# Fitting an antibody to a bacterial cellobiose IIB protein

Let us begin with a phenylalanine. It sits in a loop of our target, the cellobiose-specific IIB component of a bacterial PTS system, and both chains of our starting antibody Fv touch it. Every structure and outcome here comes from a predictive model, so real binding may differ.

Target: MKILLACAGGMSTGMLVTKMKEVAKSQNLVAEIEAYGISELEEHVAGADVILLGPQMGFQKAEVAQKYPAIPIEVIDMFDYGMMNGEKVLQLALSKIQK

Starting Fv: VH: QVQLVQSGAEVKKPGASVKVSCKASGYTVTSYYMHWVRQAPGQGLEWVGMIDFKDGKAFYAQKFRGRVTMTRDTSISTAYMELSRLRSDDTAVYYCARSLSRDSPRPFAYWGRGTLVTVSS VL: QAVLTQPPSVSGAPGQRVTISCTGSSSDMPEDGFVHWYQQLPGTAPKLLIYGNNKRASGVPDRFSGSKSGTSASLAITGLQAEDEADYYCQSTDDSGLDQVFGGGTQLTVL

Predicted starting complex, target first:
């Protein structure tokens, strides 16, 4: 499965992705987990099963969903993002992939 | 109609504590974050921190960590900010402000009228 | 001390265009982050004007506009009116994603 995070960049996003990968590994999940700025998404969206938006970008949820209507879009909770809760963020992604 | 009604002005001595309230109405309080912002007389805006009404998790600006506590009571739709060990440079108007939406937690869409806290000896 | 830098004051005549800048470090105003703007009329609470760099809040006239490039943002006001005389503040979220930071404010005078 392929999980994309669209976030304003910085150290917090990289650490969140790392924590998500650690949880996926501990659960024996085969997952590609990558983070990009919103302008880079188009180059990486092929085969994505879900797009997670950082909370700073939540006001763009409808626009992103319109551009990629076949891909589930969800906004990461502000405290889960800022506290780098990889488990809750991975659970959010999995809940959107599984209908 | 969204309304944020704050408690009245307070006069405190250095070393005391103050607790400011913000009663919300006109929306589902658990669907939004509440921020606190202060403004010293003739000065700019300064963010103090925020609380998630849903579960009471709070995050404070580094300057206030250890002196501020933010709480809420969902049964009366009220947020609180308590600032301890007051000093004269804590004299300011303290605003509560509601986030734009759950998905857009950072812009402050609605503001209380402010609570003047004066710290003087 | 304000975290973001704004000019302390700007002025313009009625009908003119003014701009207000807002700049910060990459940690206080991430290059791919967002800036919000507030108007504060004398004796009142701030009011949300622009959010997400360039989106107008409800009820804000289209003569107010915002932009951001890198760590620099700008608020533009065209067709300047007497009621625009106010203080204007920019806001960003730092690179932790949790801390909110403000500019020092800009006093707009309409001559």
């Amino acid at each position: 499965m392929k999980i994309l995070l669209a976030c304003a960049g910085g150290m917090s996003t990289g650490m969140l992705v790392t924590k998500m990968k650690e949880v996926a590994k501990s659960q024996n999940l085969v997952a590609e987990i990558e983070a990009y700025g919103i302008s880079e998404l188009e180059e990486h969206v092929a085969g994505a099963d879900v797009i997670l938006l950082g909370p700073q970008m939540g006001f763009q949820k409808a626009e992103v969903a319109q551009k990629y209507p076949a891909i589930p879009i969800e906004v990461i909770d502000m405290f889960d993002y800022g506290m780098m809760n990889g488990e809750k963020v991975l659970q959010l992604a999995l809940s959107k992939i599984q209908k | 109609q969204v309304q944020l009604v704050q408690s009245g002005a307070e006069v405190k001595k250095p070393g005391a504590s103050v607790k400011v309230s913000c009663k919300a109405s006109g929306y589902t309080v658990t669907s939004y974050y509440m921020h606190w912002v202060r403004q010293a007389p003739g000065q700019g805006l300064e963010w103090v921190g925020m609380i998630d009404f849903k579960d009471g998790k709070a995050f404070y600006a580094q300057k206030f960590r250890g002196r501020v506590t933010m709480t809420r009571d969902t049964s009366i739709s009220t947020a609180y900010m308590e600032l301890s060990r007051l000093r004269s440079d804590d004299t300011a108007v303290y605003y509560c402000a509601r986030s734009l939406s759950r998905d857009s937690p950072r812009p402050f869409a609605y503001w209380g009228r402010g609570t003047l806290v004066t710290v003087s000896s | 001390q304000a975290v973001l830098t704004q000019p302390p004051s700007v002025s313009g005549a009625p009908g003119q265009r003014v701009t207000i800048s807002c700049t910060g470090s990459s940690s206080d105003m991430p290059e791919d982050g967002f800036v919000h703007w507030y108007q504060q009329l004398p004796g009142t609470a701030p009011k949300l004007l622009i959010y997400g760099n360039n989106k107008r809040a409800s009820g804000v006239p289209d003569r107010f506009s915002g932009s951001k490039s890198g760590t620099s943002a700008s608020l533009a006001i065209t067709g300047l009116q007497a009621e625009d005389e106010a203080d204007y503040y920019c806001q960003s979220t730092d690179d932790s994603g949790l801390d909110q930071v403000f500019g020092g404010g800009t006093q707009l005078t309409v001559l």

Numbering runs sequentially along each chain. H: and L: mark the antibody's heavy and light chains, while target residues, like our phenylalanine F59, have no prefix. We compare each variant with the parent, the best design so far.

## 1. H:K57G and L:L98F

H:K57 in CDR-H2 rests on F79, near the like-charged K88, and L:L98 in CDR-L3 covers M78, G82 and M83. With glycine and phenylalanine in their places, the variant is expected to be a weaker binder. No reliable pose emerges, so we cannot say which change costs more.

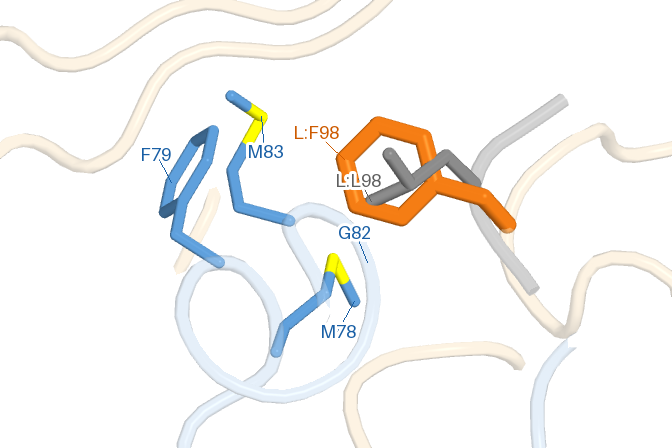
L:L98F beside M78, F79, G82 and M83, with the old side chain gray, the new one orange and target residues blue. Only one of the repeated predictions is pictured each time, with dashes for its possible hydrogen bonds; the discussion ignores those that don't recur across predictions.

## 2. L:L98V

Now only the leucine over M78, G82 and M83 changes, becoming valine. We expect a weaker binder. The pose is uncertain, but in this parent the shorter side chain may reach the patch less well.

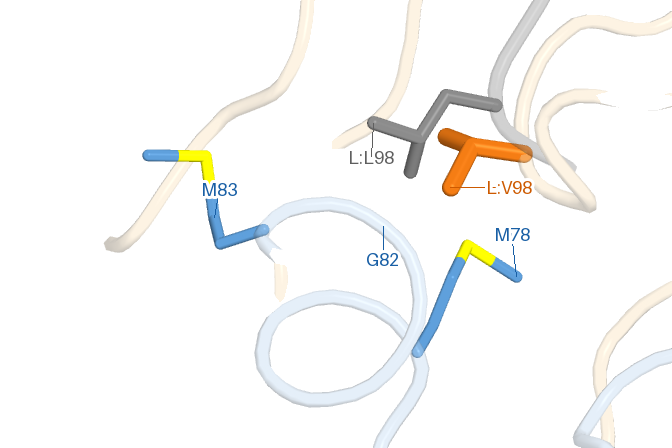
L:L98V with M78, G82 and M83.

## 3. H:M50L and H:D103M

Leucine replaces H:M50, which meets M78 and F79 from CDR-H2. Methionine replaces H:D103 in CDR-H3, which touches G58 and V75 and forms a salt bridge with K61. The prediction is a weaker binder, with no dependable pose. Losing the charge pair is a plausible cause, though neither change is isolated.

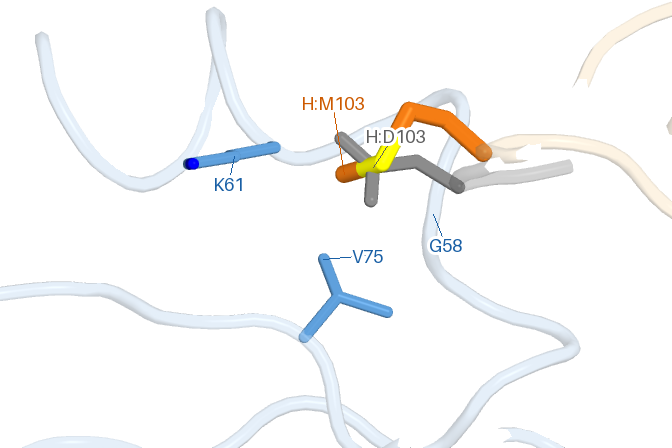
H:D103M near G58, K61 and V75.

## 4. H:P105G and L:L98V

H:P105 in CDR-H3, lying against P55 and M78, becomes glycine, while the leucine over M78, G82 and M83 again becomes valine. This pair is expected to bind more weakly, and its placement is unclear. Glycine may loosen the loop, but the valine alone already sets this parent back.

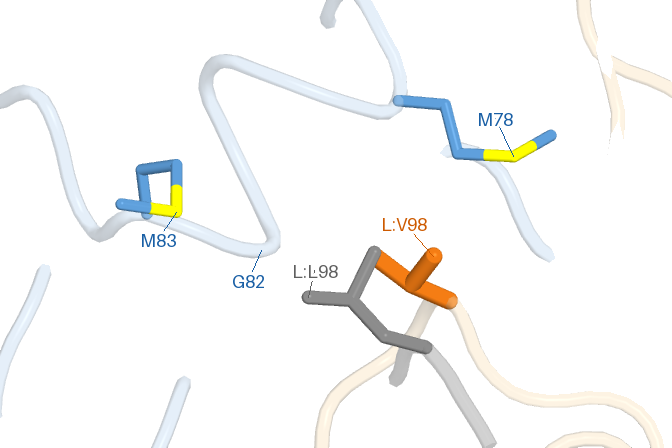
The L:L98V change facing M78, G82 and M83.

## 5. H:Y33I and H:R106L

H:Y33 in CDR-H1 hydrogen-bonds to D77 and touches M78 and F79, and H:R106 in CDR-H3 lies along P55 and Q56. They become isoleucine and leucine. The variant is expected to be a far stronger binder, and it becomes the parent.

The pose shifts, leaving H:I33 on M78 and H:L106 on Q56. H:S101 now reaches F59, and H:S104 bonds to the P55 backbone. Perhaps the smaller, nonpolar side chains let the loops settle better, but the credit belongs to the pair.

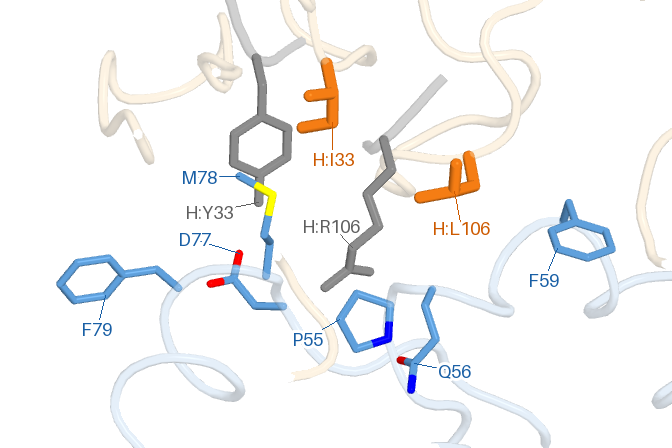
H:Y33I and H:R106L among P55, Q56, F59, D77, M78 and F79.

## 6. L:F34I and L:L98T

Isoleucine replaces L:F34 in CDR-L1, whose ring spans I38, M57, F59 and Q60. Threonine replaces L:L98, now resting on G82. Predicted binding weakens. The isoleucine keeps only M57 and F59, and the threonine merely grazes M78 and G82, which suggests thinner packing at both sites.

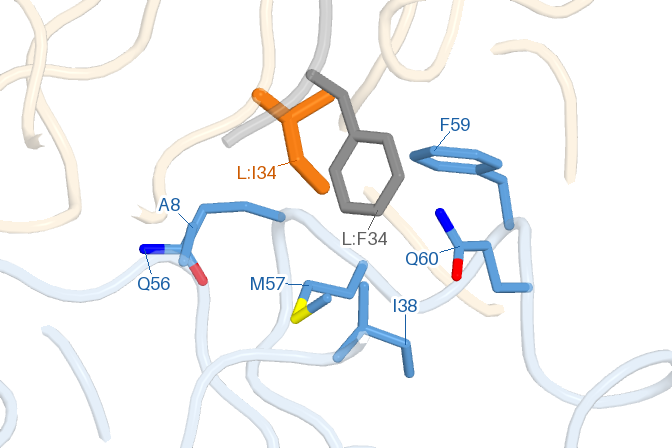
L:F34I with A8, I38, Q56, M57, F59 and Q60.

## 7. H:M50W and H:D55N

In CDR-H2, H:M50 on M78 becomes tryptophan, and H:D55, which has no lasting target contact, becomes asparagine. Expected binding is about the same, so the parent stays. The tryptophan reaches both M78 and F79, and H:D103 pairs with K61, but H:I33 and H:F59 lose packing. Gains and losses may cancel.

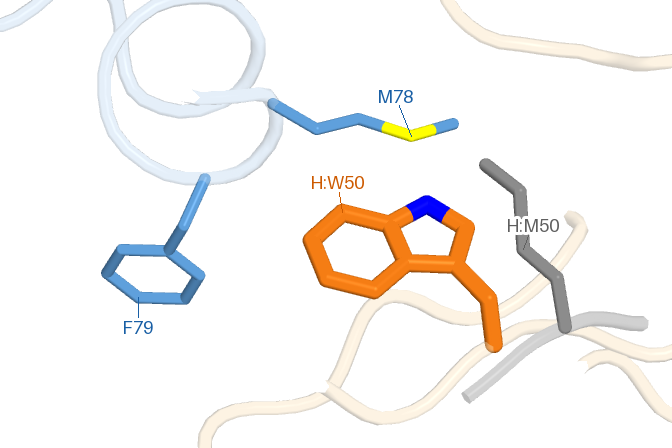
H:M50W beside M78 and F79.

## 8. H:M50Y and L:G33Q

That same methionine on M78 becomes tyrosine, and L:G33 in CDR-L1, just brushing A8, becomes glutamine. Here we expect a far weaker binder, and there is no trustworthy pose to explain why. Since position H:50 can accommodate tryptophan, bulk there seems an insufficient reason. The light-chain loop might need its glycine.

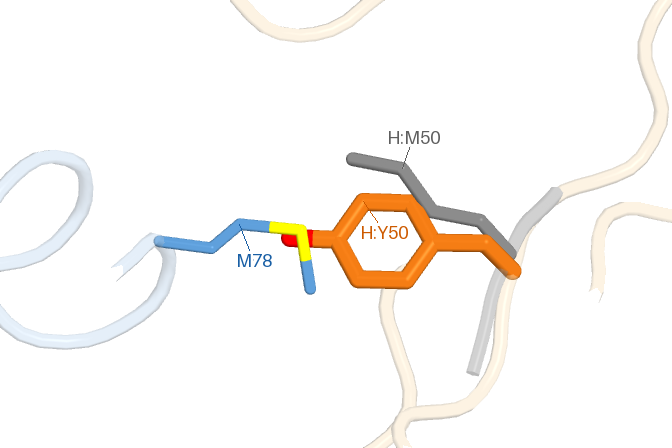
H:M50Y near M78, with the variant laid onto the parent's pose.

## 9. L:H36Y and L:D95P

L:H36 in CDR-L1 touches F59, and L:D95 in CDR-L3 hydrogen-bonds through its backbone to S12. Exchanging them for tyrosine and proline is expected to give a weaker binder. The tyrosine keeps F59, but the proline only skims the G9 to S12 stretch, Q56 and Y81. The lost backbone bond may contribute.

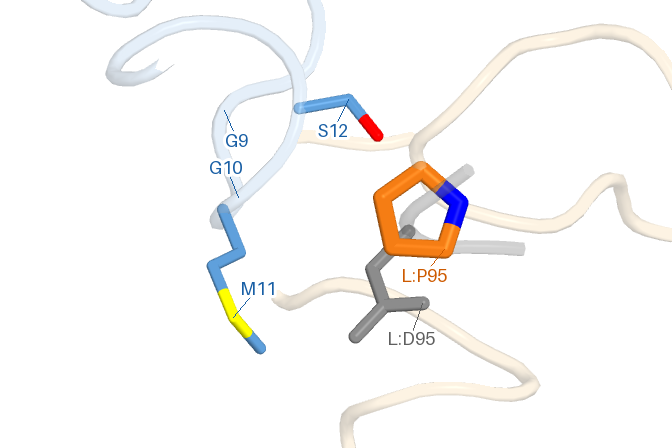
L:D95P alongside G9, G10, M11 and S12.

## 10. L:G52A

We add a methyl group to L:G52, a CDR-L2 residue that scarcely reaches F59. The result is a weaker predicted binder. Alanine does pack against F59, but H:P107 and L:H36 lose that ring, and H:S104 loses its bond to the G58 backbone. The new contact seems to displace more useful ones.

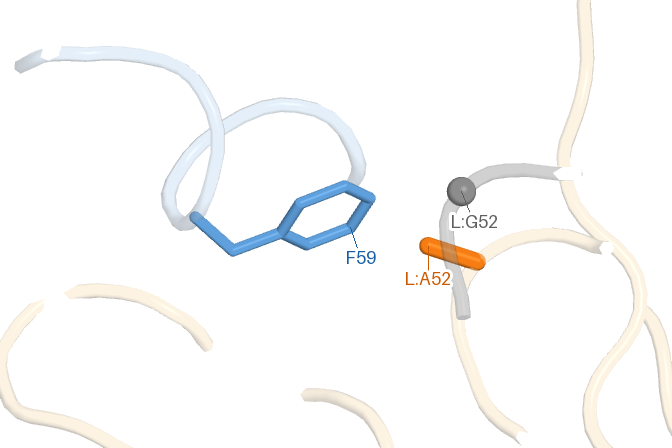
L:G52A next to F59.

## 11. H:S101F and L:H36Y

H:S101 in CDR-H3 and L:H36 both touch F59, and they grow to phenylalanine and tyrosine. A far weaker binder is expected. The complex cannot be placed with confidence, so crowding around F59 is only a reasonable guess.

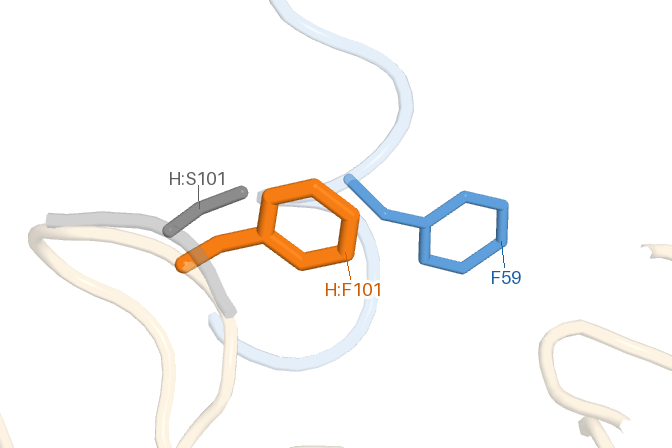
H:S101F next to F59.

## 12. L:S96M

Methionine replaces L:S96 in CDR-L3, whose backbone bonds to S12. Predicted binding is essentially unchanged, and we keep the parent. The methionine lies against S12, G82 and M84, while the hydrogen bond disappears, apparently an even trade.

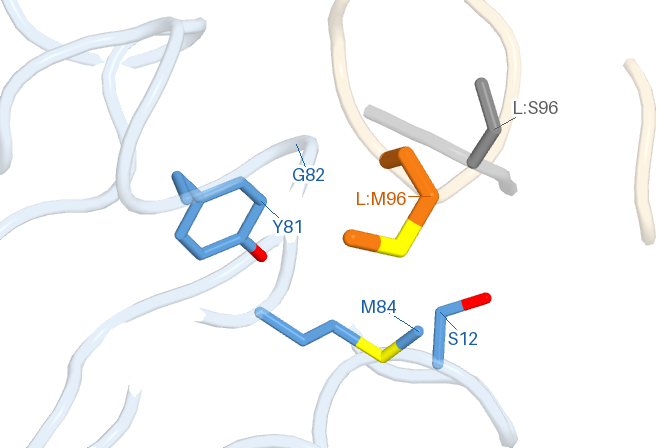
L:S96M with S12, Y81, G82 and M84.

## 13. H:S104D and H:P107L

In CDR-H3, H:S104 bonds to the backbones of P55 and G58, and H:P107 leans on F59. With aspartate and leucine there, the variant is expected to be a far weaker binder. It adopts a different pose, with H:D104 at G10 and M11 and H:L107 glancing off M11. The serine's old niche may not accept a charge, though either change could drive the move.

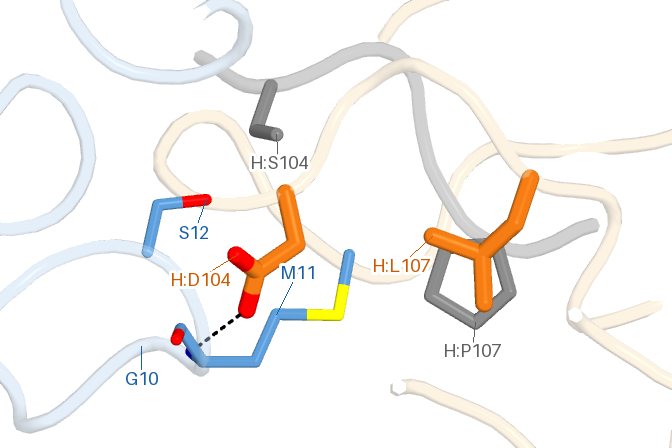
H:S104D and H:P107L near G10, M11 and S12, with the parent laid onto the new pose.

## 14. L:P30L and L:L98V

L:P30 in CDR-L1, in faint contact with G9, becomes leucine, and L:L98 on G82 becomes valine. We expect a far stronger binder, and both changes go forward.

L:L30 settles against A8 and G10, and L:V98 against M78. Meanwhile H:I33, H:M50 and H:D52 all gain contact with F79. Recall that this valine alone weakens predicted binding in variant 2. The new leucine may outweigh it, or valine may suit the present parent, and we cannot tell which.

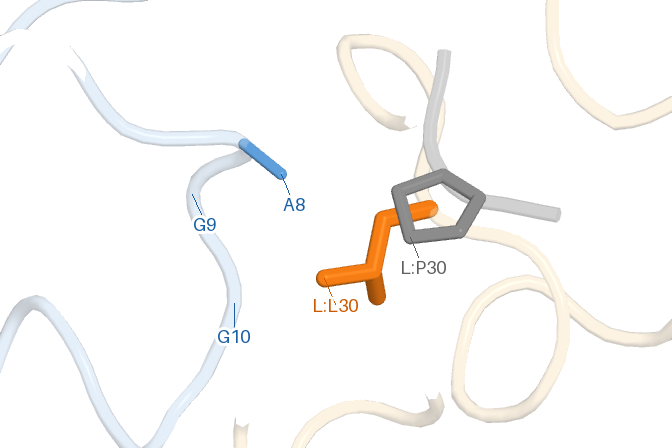
L:P30L beside A8, G9 and G10.

## 15. L:T93Y

Tyrosine takes the place of L:T93, which touches Q56 from CDR-L3. This is expected to make a weaker binder. The ring keeps Q56 and adds A8, but L:D95 loses a backbone bond to S12, and H:K57 nears the like-charged K88. Those costs probably exceed the gain in packing.

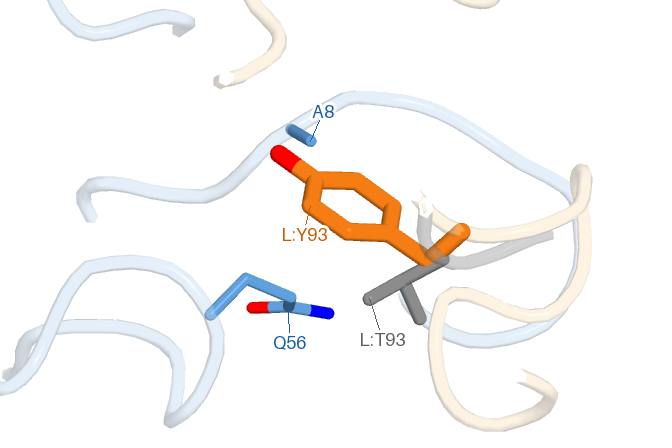
L:T93Y with A8 and Q56.

## 16. H:S104I

H:S104 now sits against G58 and F59 and bonds to the F59 backbone. Changing it alone to isoleucine gives a far weaker predicted binder. Isoleucine keeps only G58, and the bridge from H:D103 to K61 and the bond from L:G97 to Q56 both vanish. Together with variant 13, this suggests a need for a small, neutral hydrogen-bonding side chain.

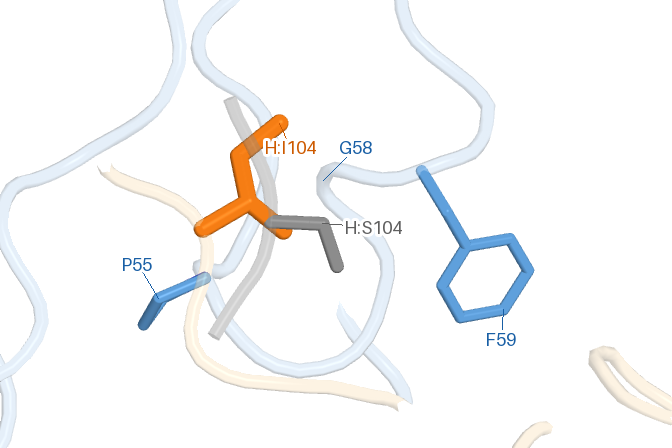
H:S104I near P55, G58 and F59.

## 17. H:P107I

H:P107, which has no persistent target contact in this parent, becomes isoleucine. The variant is expected to be a stronger binder, and we keep it. The new side chain packs against F59, a nonpolar contact that likely explains the gain. Elsewhere, H:K57 reaches M83, and the L:D95 backbone switches its bonding from S12 to M11.

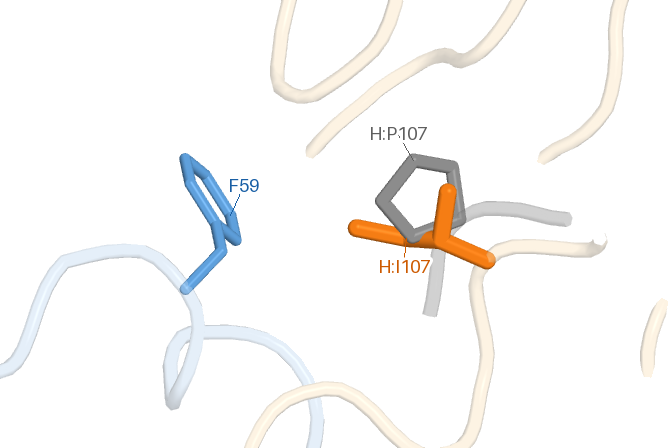
H:P107I beside F59.

## What this target wants from a binder

Variant 17 is the best overall. It carries H:Y33I, H:R106L, H:P107I, L:P30L and L:L98V, has a confidently modelled interface, and is expected to be a far stronger binder than the start.

Final Fv: VH: QVQLVQSGAEVKKPGASVKVSCKASGYTVTSYIMHWVRQAPGQGLEWVGMIDFKDGKAFYAQKFRGRVTMTRDTSISTAYMELSRLRSDDTAVYYCARSLSRDSPLIFAYWGRGTLVTVSS VL: QAVLTQPPSVSGAPGQRVTISCTGSSSDMLEDGFVHWYQQLPGTAPKLLIYGNNKRASGVPDRFSGSKSGTSASLAITGLQAEDEADYYCQSTDDSGVDQVFGGGTQLTVL

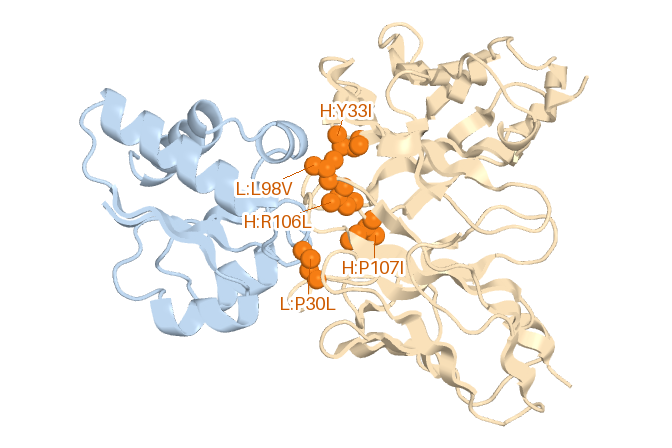
The whole final complex, with the target pale blue, the binder pale orange and side chains that differ from the start as orange spheres.

The predictions favor close nonpolar packing in two main places. Around F59, they favor the aromatic L:F34 and L:Y51 and the aliphatic H:I107, with glycine at L:52 leaving room. Over M78 and F79, they favor H:I33, H:M50, H:F59, H:P105, H:L106 and L:V98, while L:L30 extends the interface to A8. Several of these preferences rest on paired changes or on contacts alone.

The favored polar anchors are a serine at H:104 for the F59 backbone, an acid at H:103 facing K61, and backbone bonds from L:D95, L:S96 and L:G97 to M11, S12 and Q56.

The predictions argue against bulk or charge at H:104, and against added packing that displaces these hydrogen bonds, as at L:52 and L:93. Less certainly, they also discourage proline at L:95 and larger rings crowding F59.